Teaching a nanobody to hold a ketosteroid isomerase-like protein

The target is a ketosteroid isomerase-like protein from Actinomycetes, and the binder is a nanobody; residues in each are numbered sequentially along the chain shown.

Target sequence: MVTNRTDEFATALTALEGGGGLDTFLTVFADDVELHRPETQQELDGIDGARSFWRQYLGMFDEIRSDFSRVVDGPVGVLEWTSTGRLASGAPITYAGVSLLDFDDAGKVTRFATYFDTQAFGPTPAAS

Starting nanobody: EVQLVESGGGLVQPGGSLRLSCAASGRTSSIFVMGWFRQAPGQEREFVALIRLKDGRADYSDSAKGRFTISRDNAKNTVYLQMNSLKPEDTGVYFCAALARGPESRLYWGQGTQVTVSS

A model of the two together, with the target as the first chain:
């Protein structure tokens, strides 16, 4: 594929984090998408599952911004990211992770799996 | 810091097998995910396999599924990639990667090991 579907996803997620509409963002996913958070053993499926997954994500934060340090396109897209913001409690947060994306022939995401540092969601870390 | 050293690359014939190793040193207790990427000449680096160190859950690219197995030895801070049924299209430099916790979380890379599949 000459289309960089992984960069397109990263752009869509950046728009969502910047206040874009959730329904618009959800158009990147296939109807039968599977979404996985292995670190918390969460698995959700379908567009209703995707809505829940991303509403939960947005609901964790007062604000969040992801910076993508590496975007690897290919049969499986890979996003390497660092996210900075504030938790809904008001506490600052910075954390990192890797997300894997499978795509169908139309370029829709059929599987999203995200691996991230769950320890970052504890008490506010010391400044570094 | 984290340092990653790959080994086990080489020349094999199609249908052959290789086992790659990646040994981590430095702040190894902070590593929670390790994996393998590869790069053929003139191509971009592509995902091969990834393993969560806590419980060994793994993800694979479609080209790796059924032929490659990623595994870990947490006592040695080492991950392995068992590559079976190798094809010429598997030729490339294989890079180890590790994602570490910390105030500034980072993805670390090794220098790579060459795998050549040729008759």
């Amino acid at each position: 594929m000459v289309t960089n579907r992984t960069d397109e996803f990263a752009t869509a997620l950046t728009a969502l984090e910047g206040g874009g509409g959730l329904d618009t963002f959800l158009t990147v996913f296939a109807d039968d998408v599977e979404l996985h958070r292995p670190e918390t053993q969460q698995e959700l499926d379908g567009i209703d599952g995707a809505r829940s997954f991303w509403r939960q994500y947005l609901g964790m934060f007062d604000e969040i911004r992801s910076d993508f340090s590496r975007v690897v396109d290919g049969p499986v897209g890979v996003l390497e990211w660092t996210s900075t913001g504030r938790l809904a409690s008001g506490a600052p947060i910075t954390y990192a992770g890797v997300s894997l994306l499978d795509f169908d022939d139309a370029g829709k995401v059929t599987r999203f799996a995200t691996y991230f540092d769950t320890q970052a969601f504890g008490p506010t870390p010391a400044a570094s | 810091e984290v340092q990653l050293v790959e080994s086990g690359g080489g020349l094999v014939q199609p249908g052959g097998s290789l086992r790659l190793s990646c040994a981590a040193s430095g702040r190894t207790s902070s590593i929670f995910v390790m994996g393998w990427f590869r790069q053929a000449p003139g191509q971009e680096r592509e995902f091969v396999a990834l393993i969560r160190l806590k419980d060994g859950r793994a993800d694979y690219s479609d080209s790796a599924k059924g032929r490659f197995t990623i595994s870990r030895d947490n006592a040695k801070n080492t991950v392995y990639l068992q590559m079976n049924s190798l094809k010429p299209e598997d030729t490339g430099v294989y890079f180890c990667a590790a994602l570490a916790r910390g105030p500034e979380s980072r993805l670390y890379w090794g220098q790579g090991t060459q795998v050549t599949v040729s008759s």

Every structure and every effect on binding described here comes from computation, not from an experiment.

Is P103L harmful or helpful? Pro103 sits in the nanobody's CDR3 loop, and the model of the starting design does not place it reliably against the target, so it has no old contact to report. Neither, apparently: predicted binding stays about the same, and the starting design remains the baseline. Leu103 has no dependable position either, so the contacts cannot say why a flexible nonpolar side chain does no better or worse than the rigid proline.

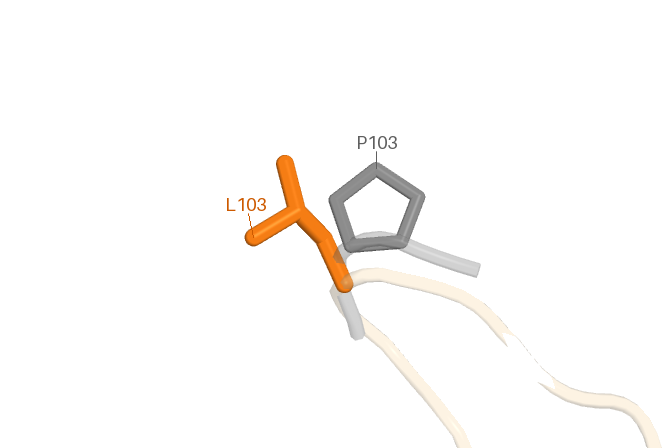
Close-up of P103L, with the old side chain in grey and the new one in orange; no target residue, which would be blue, is close enough to be drawn. These views use one predicted model apiece and draw its polar contacts as dashes; the text follows the consensus of the predictions, so the two can differ.

Choose one label for F32Y/L107W: beneficial, detrimental, or neutral. Phe32 is in CDR1 and Leu107 is near the end of CDR3, and neither has a trustworthy modelled contact in the baseline. Detrimental, by the prediction, so the baseline is unchanged. The first substitution adds a hydroxyl to an aromatic ring, and the second swaps a mid-sized aliphatic side chain for a much bulkier aromatic one. Neither new residue settles into a reliable contact, and the pair cannot be separated, so the cause stays open.

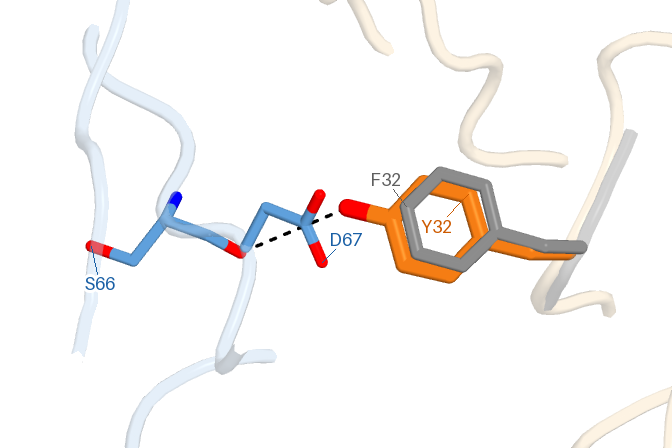
Close-up of F32Y, with the target's Ser66 and Asp67 drawn.

Imagine a version of this binder that differs from the baseline only by R52Q/P103N. How would its affinity for the target compare? Arg52 belongs to CDR2 and Pro103 to CDR3, and the model gives no firm contact for either. The predicted affinity is comparable, roughly unchanged, and the baseline stays. Gln52 gives up arginine's positive charge while remaining polar, and Asn103 brings a polar side chain in place of proline. Neither has a dependable pose, so the contacts offer no explanation for the level result.

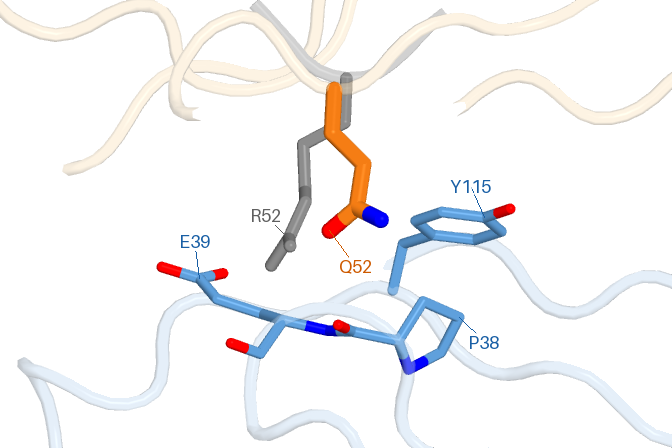
Close-up of R52Q, with the target's Pro38, Glu39 and Tyr115 drawn.

Characterise the effect of F32Y/A100P on binding to the target. The CDR1 substitution puts tyrosine at position 32 again, this time alongside a proline in place of the small Ala100 in CDR3. Neither original residue has a reliable contact in the baseline. Unfavourable: binding is predicted to suffer, and the baseline holds. The new residues are not confidently placed either. Proline restricts a loop's backbone, which may matter here, but the blame cannot be divided between the two substitutions.

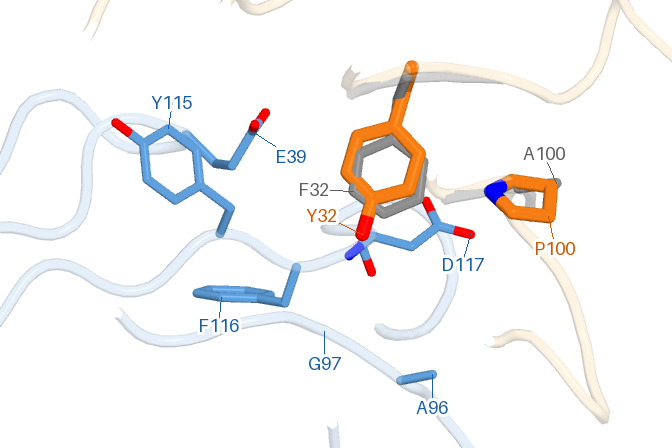
Close-up of F32Y/A100P, with the target's Glu39, Ala96, Gly97, Tyr115, Phe116 and Asp117 drawn.

Is the L50M/D59E variant a poorer binder of the target than the baseline? Both positions lie in CDR2, and neither Leu50 nor Asp59 has a contact that can be trusted in the current model. Yes, a poorer binder, according to the prediction, so neither substitution is kept. Both are conservative: methionine is still nonpolar, and glutamate keeps the negative charge on a longer side chain. Similar chemistry is evidently no guarantee of an equal result, but without confident contacts the reason cannot be read from the model.

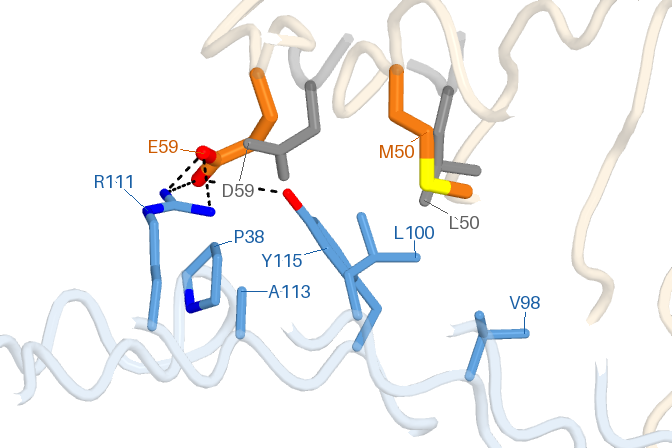
Close-up of L50M/D59E, with the target's Pro38, Val98, Leu100, Arg111, Ala113 and Tyr115 drawn.

Is L50Y/R52Y harmful or helpful? This step places two tyrosines in CDR2, replacing an aliphatic side chain and a positively charged one. As before, the baseline model shows no reliable contacts for Leu50 or Arg52. Harmful, apparently, in the computed comparison, and the baseline is retained. The tyrosines are not confidently placed. Two large rings so close together may be hard to accommodate, but that is only an inference, and the step does not show which one costs more.

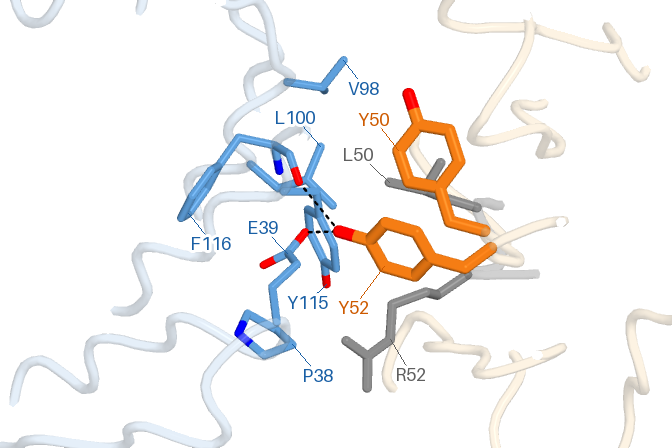
Close-up of L50Y/R52Y, with the target's Pro38, Glu39, Val98, Leu100, Tyr115 and Phe116 drawn.

Choose one label for R101S: beneficial, detrimental, or neutral. Arg101 is a long, positively charged residue in CDR3, with no dependable contact in the baseline. Beneficial, the prediction says, and this variant becomes the new baseline. The much smaller Ser101 now lies against the target's Asp117 and Gln119. Serine is polar, so it is at ease beside these polar neighbours. Why it should surpass arginine is less clear, because the old residue has no reliable pose to compare.

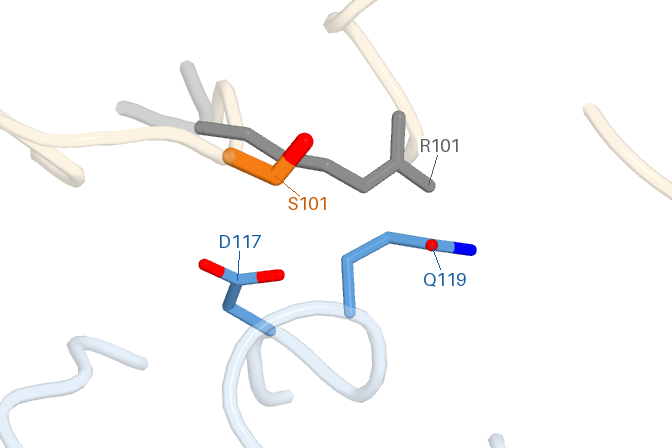
Close-up of R101S, with the target's Asp117 and Gln119 drawn.

Imagine a version of this binder that differs from the baseline only by D55N/S101H. How would its affinity for the target compare? Asp55, in CDR2, makes no steady contact with the target, while Ser101 in CDR3 touches Asp117 and Gln119. The predicted affinity is lower than the baseline's, so the serine variant carries on. Asn55 removes a negative charge, and His101 puts a larger ring where serine was. Neither is confidently placed, and the serine's contacts are no longer reliable. Histidine's bulk may be part of the problem, though D55N cannot be excluded.

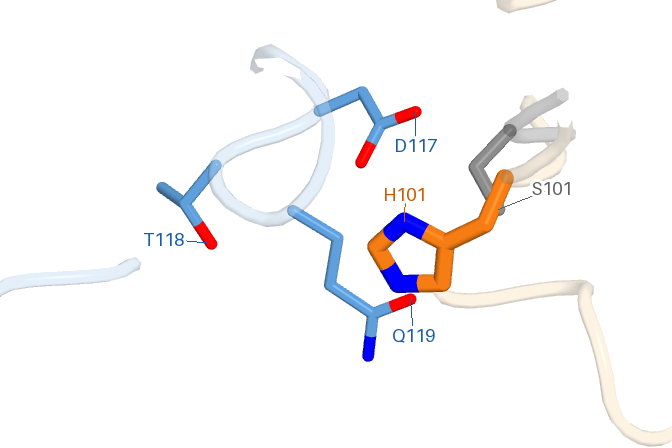
Close-up of S101H, with the target's Asp117, Thr118 and Gln119 drawn.

Characterise the effect of F32W on binding to the target. In the current baseline, Phe32 of CDR1 rests against the target's Glu39, Phe116 and Asp117. Unfavourable: binding is predicted to suffer, and phenylalanine stays. Trp32 keeps the aromatic character but has no confident contact of its own. Since this substitution was made alone, the loss belongs to it, and the larger ring system probably does not fit the space that phenylalanine fills.

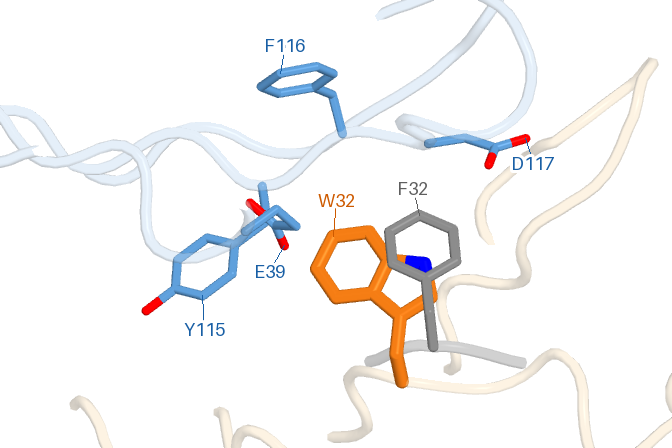
Close-up of F32W, with the target's Glu39, Tyr115, Phe116 and Asp117 drawn.

Is the L99V variant a poorer binder of the target than the baseline? Leu99 sits early in CDR3 and lies against the target's Gly97. Yes, a poorer binder, by the model's estimate, so Leu99 is kept. Val99 is just as nonpolar but shorter, and it makes no dependable contact. The likely reason is reach: the smaller side chain leaves less surface to bury against the target.

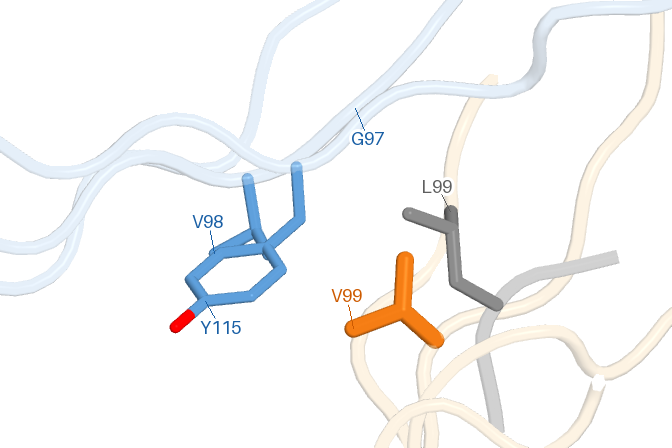
Close-up of L99V, with the target's Gly97, Val98 and Tyr115 drawn.

Is L50Q/G102F harmful or helpful? Leu50 in CDR2 packs against the target's Leu100 and Tyr115, and Gly102 in CDR3 forms a hydrogen bond to Asp117 through its own backbone. Harmful, apparently, and by a large predicted margin, so the baseline is untouched. Neither Gln50 nor Phe102 has a reliable contact. A polar amide is a poor substitute for leucine beside Leu100, which probably contributes, but the bulky replacement for glycine may also cost something.

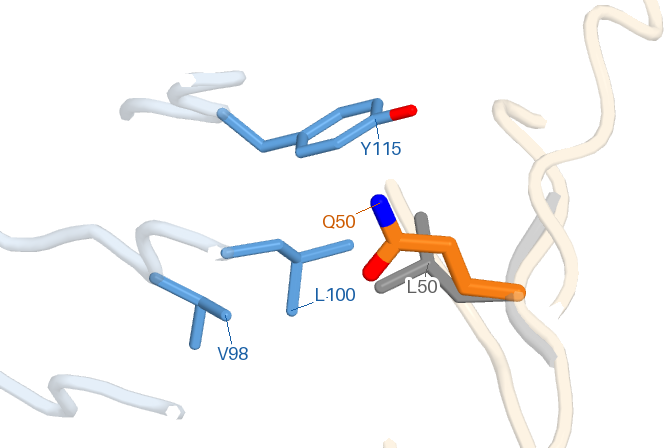
Close-up of L50Q, with the variant laid onto the earlier design's pose and the target's Val98, Leu100 and Tyr115 drawn.

Choose one label for F32I: beneficial, detrimental, or neutral. The baseline's Phe32 touches Glu39, Phe116 and Asp117 on the target. Detrimental, in the prediction, and the baseline keeps its phenylalanine. Ile32 still meets Phe116 and Asp117 but loses Glu39. Elsewhere in CDR2, Arg52 loses its contact with Pro38, and Arg57 loses a salt bridge with Glu43. Isoleucine is nonpolar but has no aromatic ring, so it probably covers this patch less well.

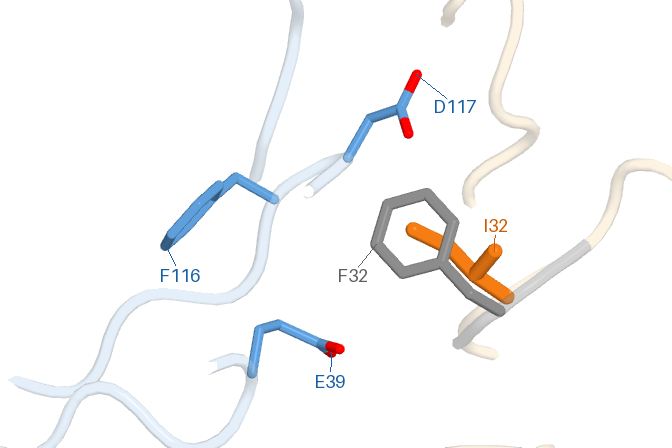
Close-up of F32I, with the target's Glu39, Phe116 and Asp117 drawn.

Imagine a version of this binder that differs from the baseline only by F32Y/S101D. How would its affinity for the target compare? Phe32 lies against Glu39, Phe116 and Asp117, while Ser101 touches Asp117 and Gln119. The predicted affinity is far lower than the baseline's, and neither substitution is carried forward. Tyr32 and Asp101 both lack confident contacts. Asp101 would bring a negative charge towards the target's negative Asp117, a likely source of repulsion, although the share due to tyrosine is unknown.

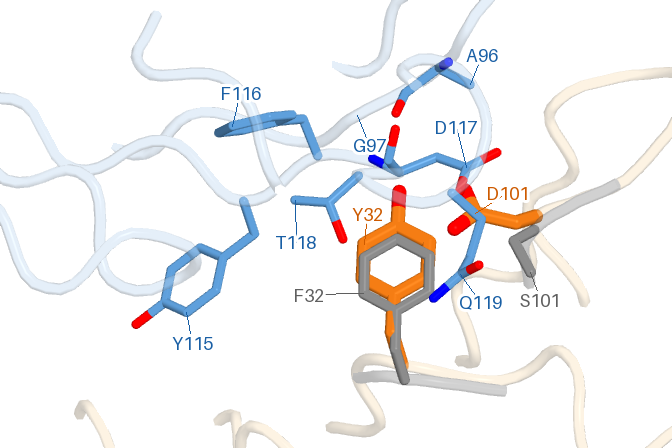
Close-up of F32Y/S101D, with the variant laid onto the earlier design's pose and the target's Ala96, Gly97, Tyr115, Phe116, Asp117, Thr118 and Gln119 drawn.

Characterise the effect of R52T/L107F on binding to the target. Arg52 looks busy: its side chain hydrogen-bonds to the backbone of Pro38, forms a salt bridge with Glu39, and also touches Tyr115. Leu107, in CDR3, packs against Glu80. Favourable: binding is predicted to improve greatly, and the double variant becomes the new baseline. Thr52 keeps only the Tyr115 contact, while Phe107 touches Val71 as well as Glu80. The framework residues Phe37 and Arg45 also gain contacts, Phe37 with Val71 and Val72, and Arg45 with Val72. Greater nonpolar burial around these valines may outweigh the lost polar contacts, but the two substitutions are not tested apart.

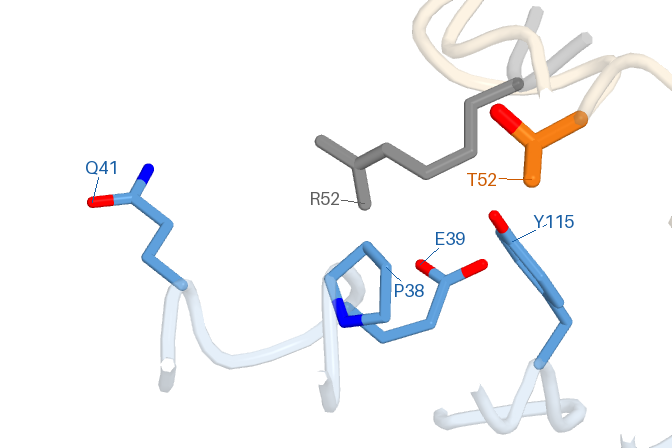
Close-up of R52T, with the target's Pro38, Glu39, Gln41 and Tyr115 drawn.

Is the R57Y/S101K variant a poorer binder of the target than the baseline? Arg57 in CDR2 rests on Pro38, and Ser101 in CDR3 both touches and hydrogen-bonds to Asp117. No, it is a better binder, the prediction suggests, and it becomes the new baseline. Tyr57 keeps the contact with Pro38. Lys101 stays against Asp117 and now hydrogen-bonds to Gln119. A positive charge near Asp117 is plausibly welcome, yet arginine at this position fared worse than serine earlier, so charge alone is not the whole story. Nor can the gain be assigned to one substitution.

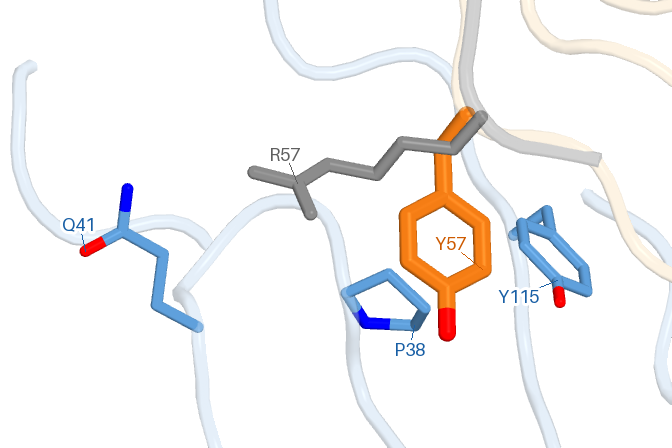
Close-up of R57Y, with the target's Pro38, Gln41 and Tyr115 drawn.

Is L50R/S105A harmful or helpful? Leu50 packs against Leu100 and Tyr115. Ser105, in CDR3, hydrogen-bonds to Glu80 and makes a second hydrogen bond to Thr82 through its backbone. Harmful, apparently, with a large predicted loss, so the baseline stands. Arg50 and Ala105 have no reliable contacts. Arginine brings charge to a largely nonpolar spot, and alanine cannot offer serine's hydroxyl to Glu80; either could contribute.

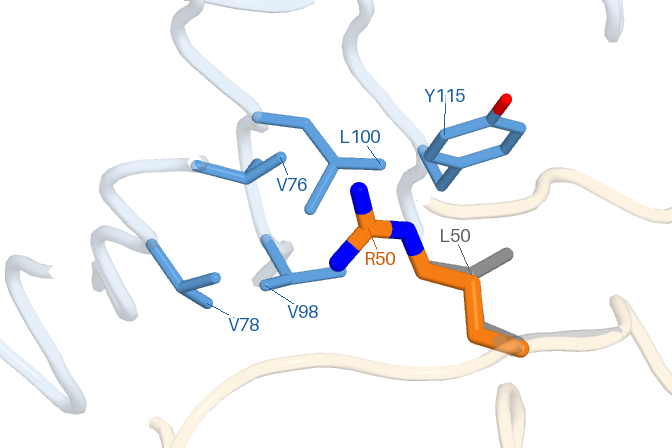
Close-up of L50R, with the variant laid onto the earlier design's pose and the target's Val76, Val78, Val98, Leu100 and Tyr115 drawn.

The best design overall is therefore the one from the R57Y/S101K step. It differs from the starting nanobody by R52T, R57Y, R101K and L107F, is predicted to bind far better, and has a confidently modelled interface.

Final nanobody: EVQLVESGGGLVQPGGSLRLSCAASGRTSSIFVMGWFRQAPGQEREFVALITLKDGYADYSDSAKGRFTISRDNAKNTVYLQMNSLKPEDTGVYFCAALAKGPESRFYWGQGTQVTVSS

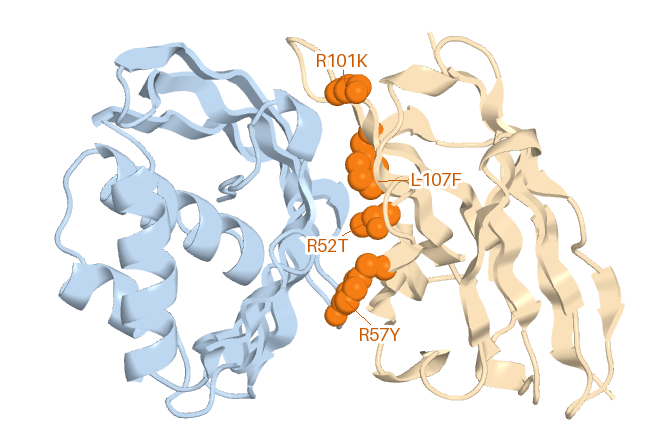
The whole final complex, with the target in pale blue, the binder in pale orange, and the side chains that differ from the start as orange spheres.

What the predictions favour is a nonpolar core with selected polar contacts around it. Position 50 wants leucine against Leu100 and Tyr115: every replacement tried there came in a losing pair, with the polar and charged ones losing most. Position 32 wants phenylalanine, which in the final model meets Ala96, Gly97, Phe116 and Asp117. Tryptophan and isoleucine each lose on their own, and tyrosine loses in every pairing. Position 99 wants leucine's length against Glu80, Gly97 and Val98.

Phenylalanine at 107 suits Val71 and Glu80, next to a framework patch where Phe37, Arg45, Phe47 and Trp109 cover the target's valines. Threonine at 52 arrived with it, so their separate merits are uncertain. Tyrosine at 57 rests on Pro38, with the same caution about its partner, Lys101.

Among polar positions, 101 favours lysine or serine near Asp117 and Gln119, while aspartate there looks risky. Ser105 is worth keeping for Glu80 and Thr82, as is Asp59, which pairs with Arg111 and hydrogen-bonds to Tyr115, though neither was tested alone. Position 103 seems tolerant. One possible weakness remains untested: the binder's Asp62 lies close to the target's Asp102, and like charges tend to repel.